# Mutating a minibinder against a bacterial NIPSNAP family protein

Target, a bacterial NIPSNAP family protein: MRTVEILQYTLRKGSGAAFHAIMQEISVPLHQSHGIDVVSFGNSLDDLDCYYLIRAFDSAKSMTAVLDAFYASADWRSGPREDIIGSIENCIKTVISLPSESVKGLRMQS

Starting 91-residue minibinder: GTLYFFFSVEDERGRRYSVRARVEILRDPRGEWVFDADQEIRRGDEVYRLRARYDNDLEFLSAEPIEDAPPRDVAREVIEQMRREIDWSLG

Predicted starting complex, target first:
């Protein structure tokens, strides 16, 4: 079983493409360099200014430890943080438990 | 912008409180980010409202109960977890 965090954003009007560039080029690589499993991310097919992010962890305890370390890191705080905060109009999050094979099925292909 | 959260905390005796929160992302007069959280805290018939504010670094600035104050240990746990939830939501 994996602990899976699903975030959905509404972004400032017209910012969806720029936000995705930040996620794809900066934020997701930073996550990966910190050992965080980013399962899938991207713009909504219906609206570029709607966006999703799916992250997976080995447990809720692991999620707490890993996310605390990541968001405290200098790479994050001096990197994309300011631009990301400025782009978010709305965010809703849920945390669920899924079998590892279900997470594999959600994973983006490169 | 506005962030929405649903989480839980435990008091010192292990009793579980659910929290529903709405956080406004604002600018202070100096142009720095401020996060203003309006939190509803529930356990059975116990209902509390707590406003909390955090600076750009997500350091705690202040909290203000609306009407009835939650128990001190519950407020402490909510304030700390709200800081984490804001931080973790930032992509």
């Amino acid at each position: 079983m994996r602990t899976v965090e699903i975030l959905q954003y509404t972004l400032r009007k017209g910012s969806g493409a720029a936000f995705h560039a930040i996620m794809q080029e900066i934020s997701v690589p930073l996550h990966q360099s910190h050992g965080i499993d980013v399962v899938s991310f991207g713009n909504s097919l219906d609206d570029l200014d709607c966006y999703y992010l799916i992250r997976a962890f080995d447990s809720a305890k692991s999620m707490t430890a890993v996310l605390d370390a990541f968001y405290a890191s200098a790479d994050w705080r001096s990197g994309p943080r300011e631009d990301i905060i400025g782009s978010i109009e709305n965010c809703i999050k849920t945390v669920i438990s899924l079998p590892s094979e279900s997470v594999k099925g959600l994973r983006m292909q490169s | 912008g506005t962030l929405y959260f649903f989480f839980s905390v435990e008091d010192e005796r292990g009793r579980r409180y659910s929290v529903r929160a709405r956080v406004e992302i604002l600018r202070d007069p100096r142009g720095e980010w401020v996060f203003d959280a309006d939190q509803e805290i529930r356990r059975g018939d116990e209902v509390y409202r707590l406003r909390a504010r955090y600076d750009n670094d997500l350091e705690f600035l202040s909290a203000e109960p609306i009407e009835d104050a939650p128990p001190r240990d519950v407020a402490r746990e909510v304030i700390e977890q709200m800081r984490r939830e804001i931080d973790w939501s930032l992509g």

The binder's first strand paired with the target strand around Cys91, while its Ile25 and Trp33 covered target Ile85. Its helix end and tail lay against target Tyr9, Asp68 and Tyr71.

All structures and binding outcomes here were computed, not measured in an assay. Each design mutated the parent sequence, the best binder so far, and replaced it only if predicted to be better. Headings name binder residues, and their contact partners are marked as the target's.

## Tyr4 to Glu, Ile25 to Thr, Arg83 to Val

Tyr4 and Ile25 rested on target Ile92 and Ile85, and Arg83 grazed target Asp68. Predicted binding moved downward. All three contacts vanished, though strand pairing survived. Polar side chains probably covered the target isoleucines poorly.

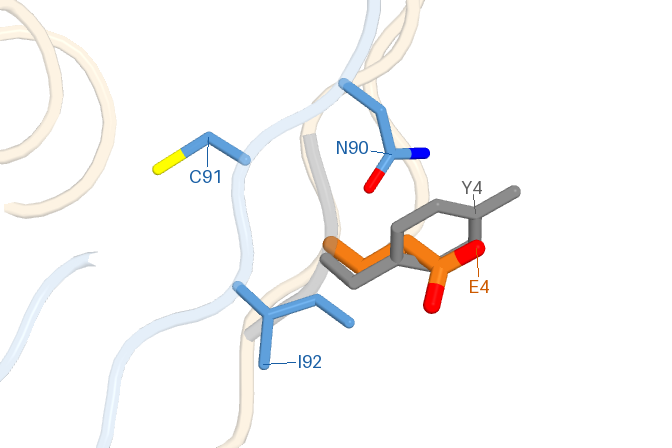
Tyr4 to Glu near target Cys91 and Ile92, with the old side chain gray, the new orange and target residues blue. Dashes in these pictures mark polar contacts in a single prediction; some don't hold up in repeat predictions, and the text doesn't count them.

## Asp87 to Glu, Trp88 to Tyr, Leu90 to Phe

Asp87 touched target Tyr71, Trp88 lay along that same helix, and Leu90 met target Ile85. The mutant's predicted binding was enhanced, and it became the parent sequence. Tyr88 kept a hydrogen bond to target Asp68 and added one to target Thr64's backbone, while Phe90 reached target Trp76. Either gain may have outweighed placing Glu87 near the like charge of target Asp68.

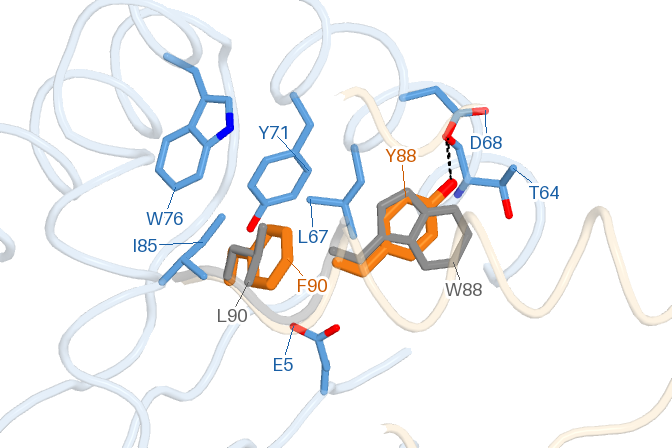
Trp88 to Tyr and Leu90 to Phe near target Thr64, Asp68 and Trp76.

## Phe5 to Asn, Asn56 to Asp, Phe60 to Leu

Asn56 hydrogen-bonded to target Arg81; neither phenylalanine made lasting contact. Predicted affinity improved over the parent sequence, and all three mutations were carried forward. Asp56 formed a salt bridge with target Arg81. Tyr4 gained backbone pairing with target Lys93, and Phe6 and Ile25 reached target Ile92 and Ile88. Both charge pairing and a closer-fitting strand plausibly helped.

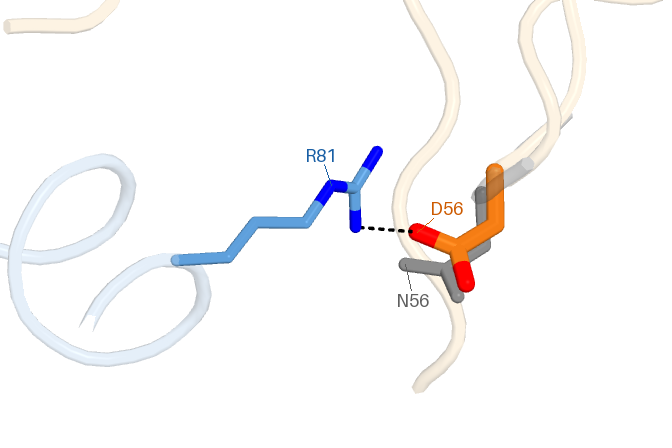
Asn56 to Asp beside target Arg81.

## Arg84 to Met, Glu85 to Leu, Tyr88 to Ile

Arg84 and Glu85 formed salt bridges with target Asp68 and Lys93, and Tyr88 gripped the target helix. The computed outcome was strongly negative for binding. Both bridges and the tyrosine's side-chain hydrogen bonds disappeared, suggesting that this patch needed polar partners as well as hydrophobic cover.

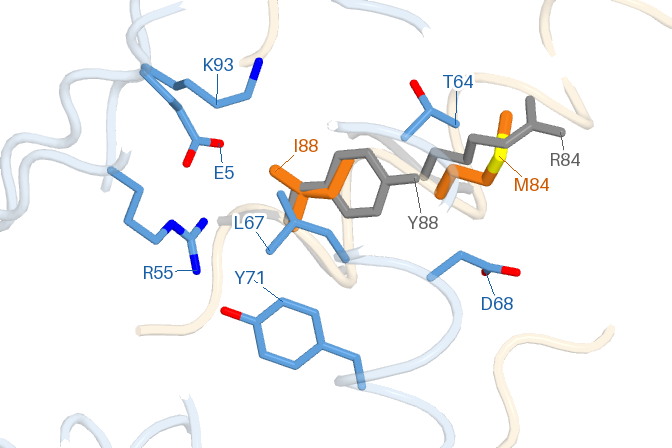
Tyr88 to Ile and Arg84 to Met near target Thr64 and Asp68.

## Tyr4 to Ile, Glu87 to Met, Ser89 to Ile

Tyr4 touched target Ile92, Glu87 touched target Tyr71, and Ser89's backbone hydrogen-bonded to target Tyr9. Predicted binding fell sharply. Ile89 reached target Cys91, but Ile4 lost target Ile92 and Lys93, so hydrophobicity alone apparently could not replace the ring.

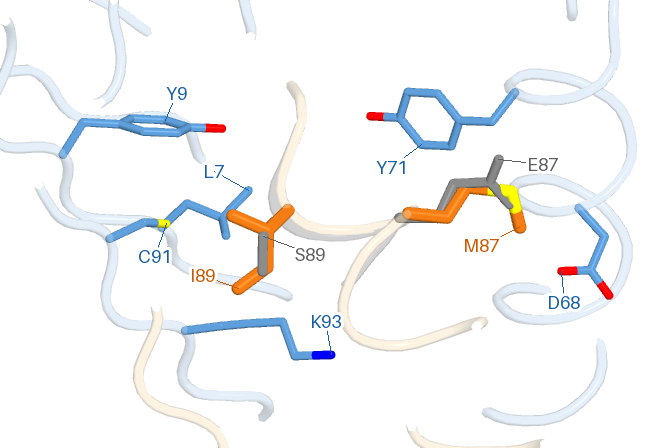
Ser89 to Ile and Glu87 to Met near target Tyr71 and Cys91.

## Gly1 to Ser, Trp33 to Leu, Ser89 to Ile

Gly1 grazed target Glu89, Trp33 covered target Glu82, Ile85 and Gly86, and Ser89 held target Tyr9. The mutant's modelled binding was greatly diminished. Ser1 and Ile89 added contacts, but Leu33 kept only target Ile85, presumably for want of tryptophan's breadth and hydrogen-bond donor.

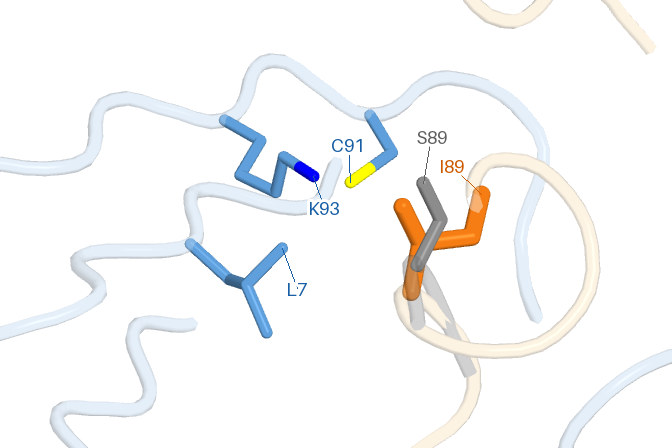
Ser89 to Ile near target Leu7 and Cys91.

## Asp57 to Gln, Ser89 to Tyr, Gly91 to Tyr

Asp57 paired with target Arg77, and the Ser89 and Gly91 backbones bonded to target Tyr9. Predicted affinity dropped far below the parent's. Both tyrosines packed widely, but the salt bridge became a hydrogen bond and position 91 lost its backbone bonds. Bulk may have displaced the tail.

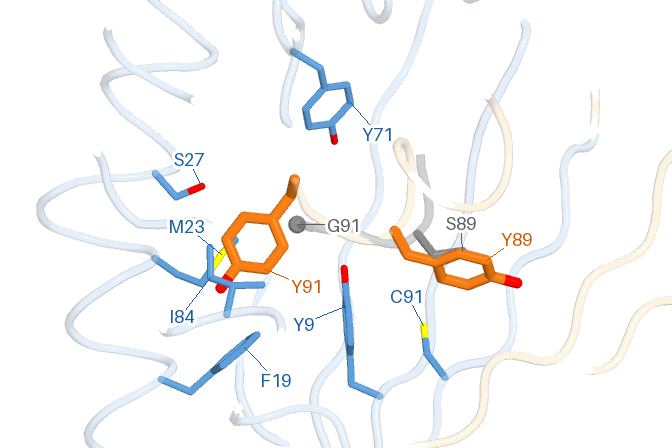
Gly91 to Tyr and Ser89 to Tyr near target Tyr9, Met23 and Cys91.

## Glu87 to Phe, Ser89 to Ile, Phe90 to Gln

Glu87 met target Tyr71, Ser89 held target Tyr9, and Phe90 lay against target Trp76 and Ile85. Computed against the parent, the result was very unfavorable. Gln90 hydrogen-bonded to target Trp76 and Arg81, yet the binder's first strand lost contacts, perhaps because Ile89 crowded the neighboring target strand.

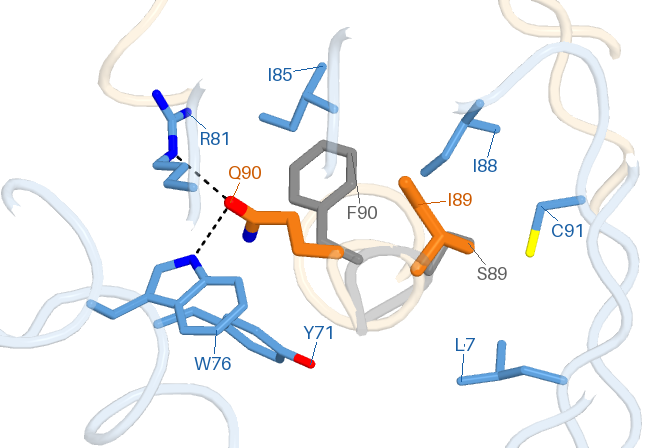
Phe90 to Gln and Ser89 to Ile near target Trp76, Arg81 and Cys91.

## Gly1 to Leu, Thr2 to Tyr, Phe90 to Met

Gly1 and Thr2 lay by target Glu89, and Phe90 touched target Trp76. The predicted direction was steeply downward. Tyr2 kept the strand pairing and Met90 the packing, but position 90's backbone bond to target Tyr71 and Ile25's contacts went. These changes did not clearly explain so large a drop.

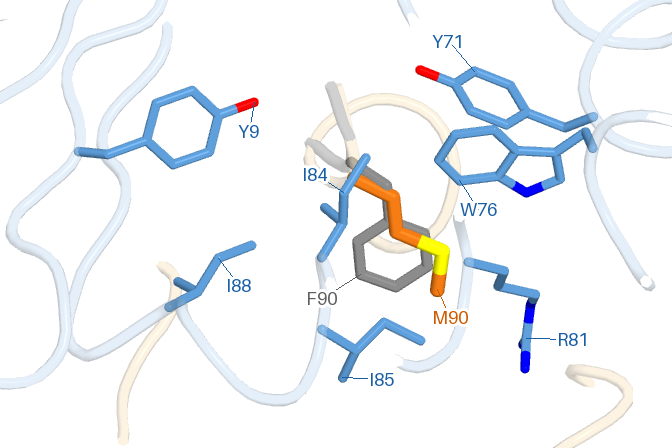
Phe90 to Met near target Tyr71, Trp76 and Ile85.

## Tyr4 to Asp, Asn5 to Trp, Glu87 to Tyr

Tyr4 covered target Ile92, Asn5 grazed target Lys93, and Glu87 met target Tyr71. This mutant was predicted to bind much more weakly. Trp5 made only glancing contact, while binder positions 4, 6 and 25 lost their hydrophobic packing, a likely cause.

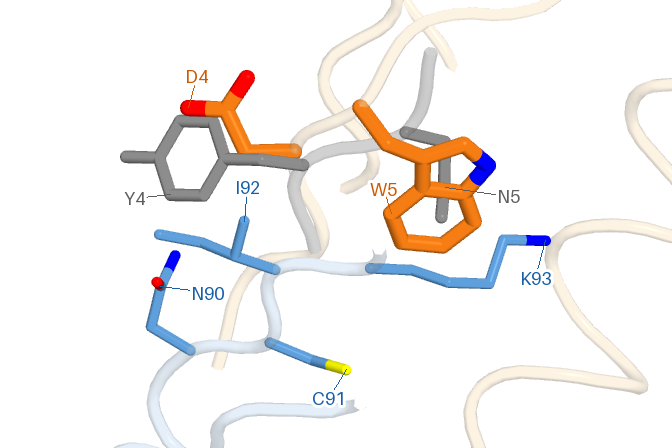
Tyr4 to Asp and Asn5 to Trp near target Ile92 and Lys93.

## Thr2 to His, Asp57 to Glu, Ser89 to Phe

Thr2 paired with the target strand, Asp57 with target Arg77, and Ser89 with target Tyr9. Expected affinity was much diminished versus the parent sequence. Those interactions all survived, but Phe89 pressed on target Cys91 and Lys93 while Phe6 lost target Ile92, which suggested crowding.

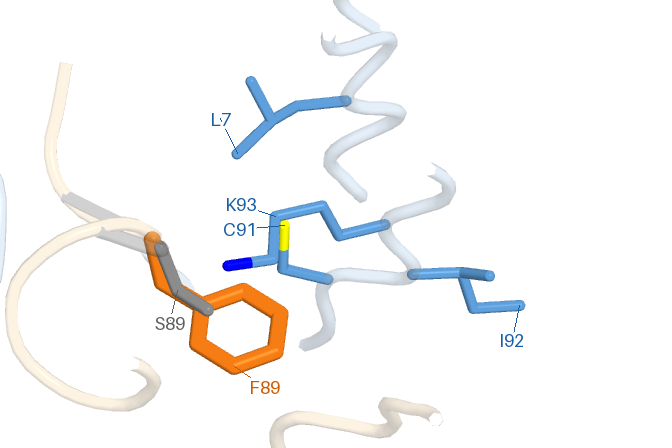
Ser89 to Phe near target Cys91 and Lys93.

## Tyr4 to Asn, Trp33 to Arg, Glu87 to Leu

Tyr4 touched target Ile92, Trp33 bonded to target Glu82, and Glu87 met target Tyr71. The computed effect on binding was severely negative. Arg33 took over binder Arg27's salt bridge to target Glu82 but sat near target Arg81. Repulsion and lost aromatic packing probably both contributed.

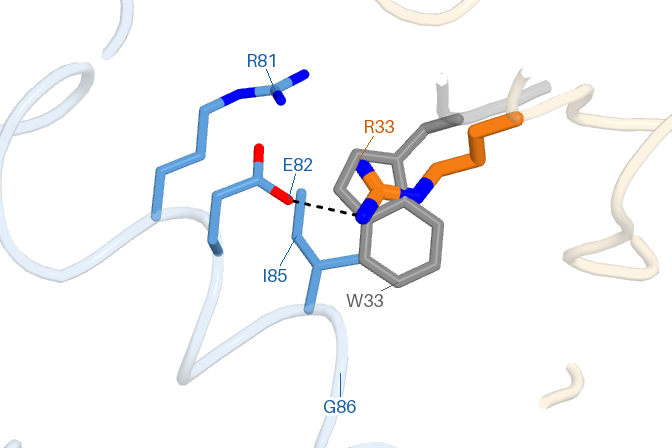
Trp33 to Arg near target Arg81 and Glu82.

## Tyr4 to Asn, Asp56 to Trp, Tyr88 to Met

Tyr4 covered target Ile92, Asp56 paired with target Arg81, and Tyr88 bonded to target Thr64 and Asp68. Predicted binding went far down. Trp56 found new packing on target Glu82 and Ile85, apparently too little to repay the lost ring contact, salt bridge and hydroxyl bonds.

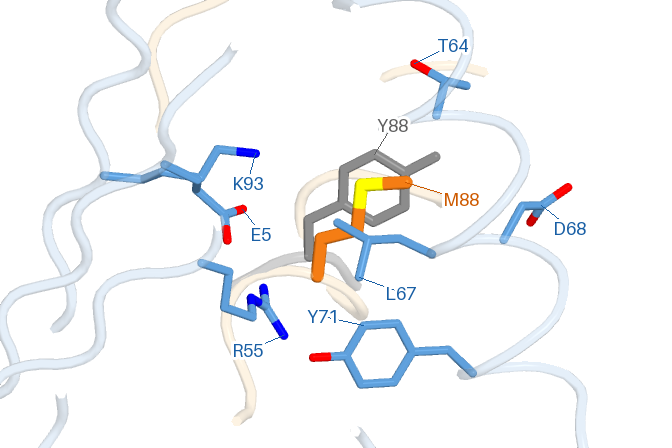
Tyr88 to Met near target Thr64, Asp68 and Tyr71.

## Asp56 to Glu, Glu85 to Asp, Gly91 to Val

Asp56 and Glu85 paired with target Arg81 and Lys93, and Gly91 bonded to target Tyr9 and Ser27. The mutant's predicted binding was roughly preserved, and the parent sequence stayed. Asp85 kept its salt bridge, whereas Glu56 did not. Val91 nestled among target Leu7, Tyr9, Met23 and Leu53, possibly offsetting that loss.

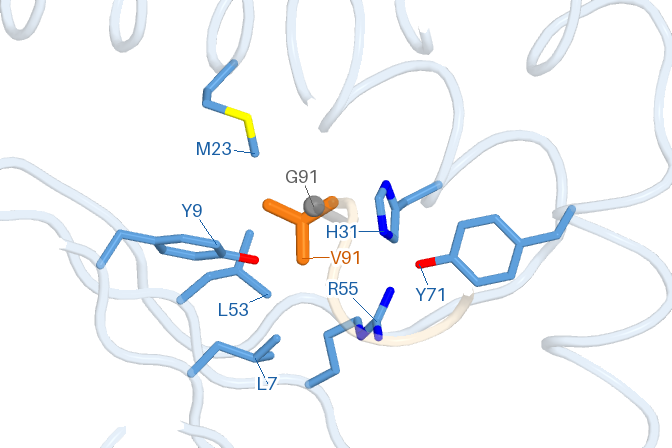
Gly91 to Val near target Leu7, Met23 and Leu53.

## Thr2 to Trp, Tyr88 to Ser, Ser89 to Glu

Thr2 paired with the target strand, Tyr88 lay along the target helix, and Ser89 held target Tyr9. Predicted affinity fell below the parent's. Ser88 bonded to target Lys93 but gave up the helix packing, which Glu89's added contacts seemingly could not replace.

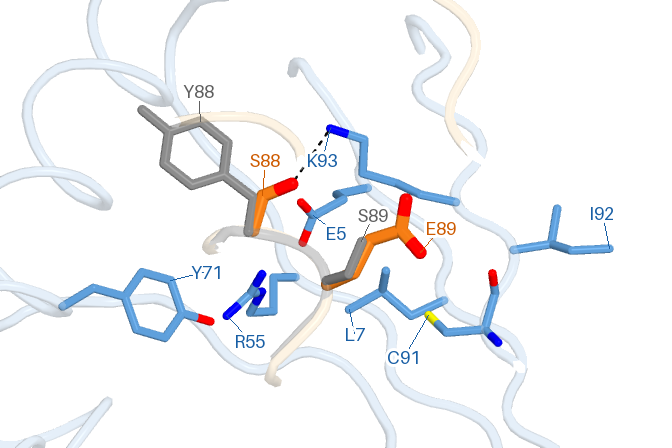
Tyr88 to Ser and Ser89 to Glu near target Tyr71 and Lys93.

## Gly1 to Leu, Phe35 to Met, Asp56 to Ala

Gly1 and Phe35 grazed target Ile88 and Ile85, and Asp56 paired with target Arg81. The computed outcome was strongly negative. Ala56 could form no salt bridge, and Leu1 settled on target Ile85 as Ile25 left it, perhaps competing for that surface.

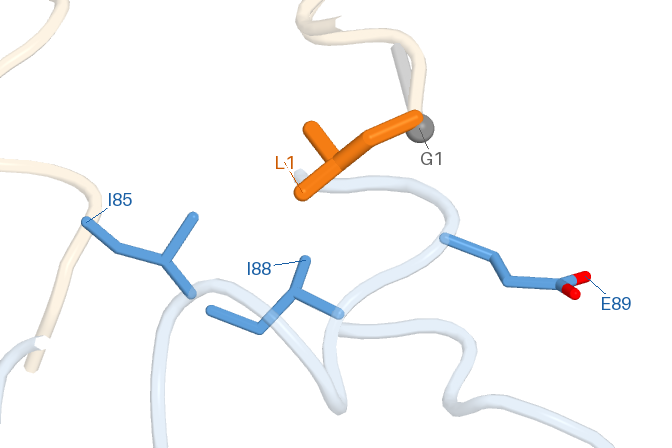
Gly1 to Leu near target Ile85, Ile88 and Glu89.

## Tyr4 to Thr, Phe6 to Tyr, Trp33 to Arg

Tyr4 and Phe6 shared target Ile92, and Trp33 covered target Glu82 and Ile85. Predicted binding declined. Neither Thr4 nor Tyr6 held target Ile92, and Arg33 again approached target Arg81, pointing to lost packing and repulsion.

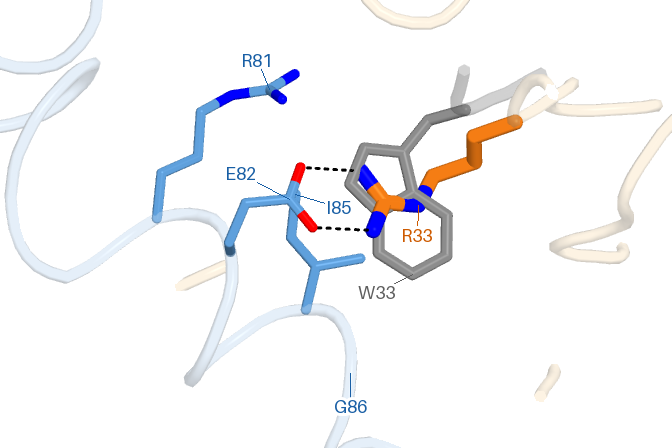
Trp33 to Arg near target Arg81, Glu82 and Ile85.

## Phe6 to Ile, Arg84 to Met, Ser89 to Thr

Phe6 touched target Ile92, Arg84 paired with target Asp68, and Ser89 held target Tyr9. The mutant's modelled binding was much weaker. Thr89 reached target Leu7 and Cys91, but the missing ring contact and salt bridge probably mattered more.

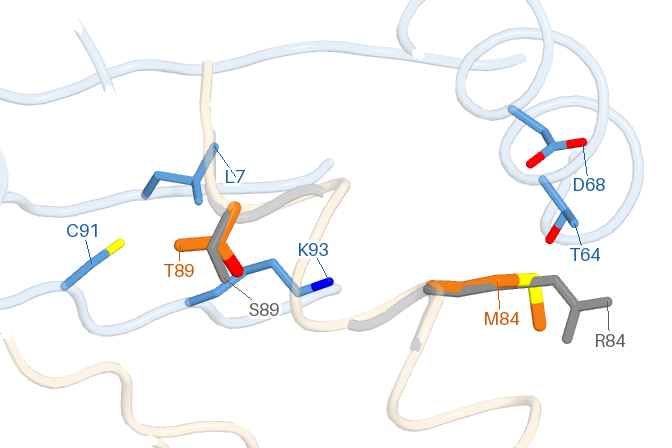
Ser89 to Thr and Arg84 to Met near target Leu7, Asp68 and Cys91.

## Tyr4 to Asn, Ser89 to Phe, Gly91 to Trp

Tyr4 covered target Ile92, while Ser89 and Gly91 bonded to target Tyr9. Predicted affinity was greatly reduced from the parent's. Trp91 packed extensively around target Met23 and Leu53, yet positions 4 and 6 both lost target Ile92. Extra burial at the tail apparently could not compensate.

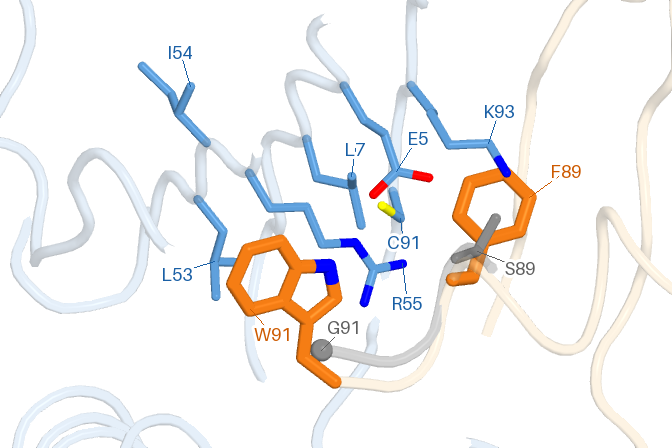
Gly91 to Trp and Ser89 to Phe near target Leu53 and Cys91.

## The best design and what the target wants

The best design: GTLYNFFSVEDERGRRYSVRARVEILRDPRGEWVFDADQEIRRGDEVYRLRARYDDDLELLSAEPIEDAPPRDVAREVIEQMRREIEYSFG

It carried Phe5 to Asn, Asn56 to Asp, Phe60 to Leu, Asp87 to Glu, Trp88 to Tyr and Leu90 to Phe. It was predicted to bind far better than the start, with a confidently modelled interface.

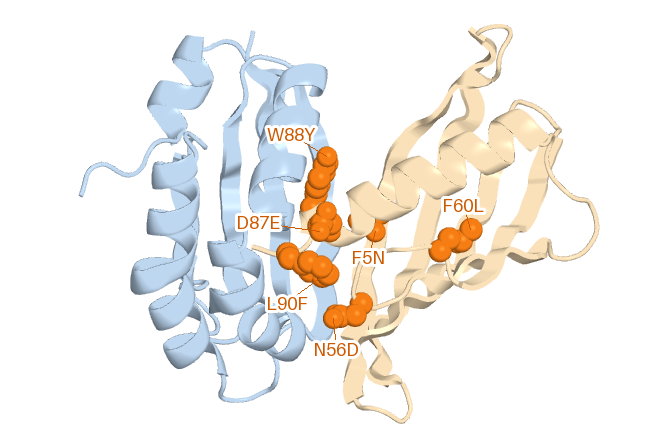
The final complex, with the target pale blue, the binder pale orange and mutated side chains as orange spheres.

Because mutations came in groups, the role of any single position remained an inference. The predictions favored a paired first strand with Tyr4 and Phe6 over target Ile92, and hydrophobic Ile25 and Trp33 over target Ile85. Near the tail they favored the ring and hydroxyl of Tyr88 against the target helix, and Phe90 against target Trp76. They also favored complementary charges: acids at binder positions 56, 57 and 85 facing target Arg81, Arg77 and Lys93, and Arg84 facing target Asp68.

Valine appeared tolerable at binder position 91. The predictions disfavored designs with an aromatic there, anything larger than serine at 89, a replacement for Gly1, or arginine at 33, even when those residues added contacts.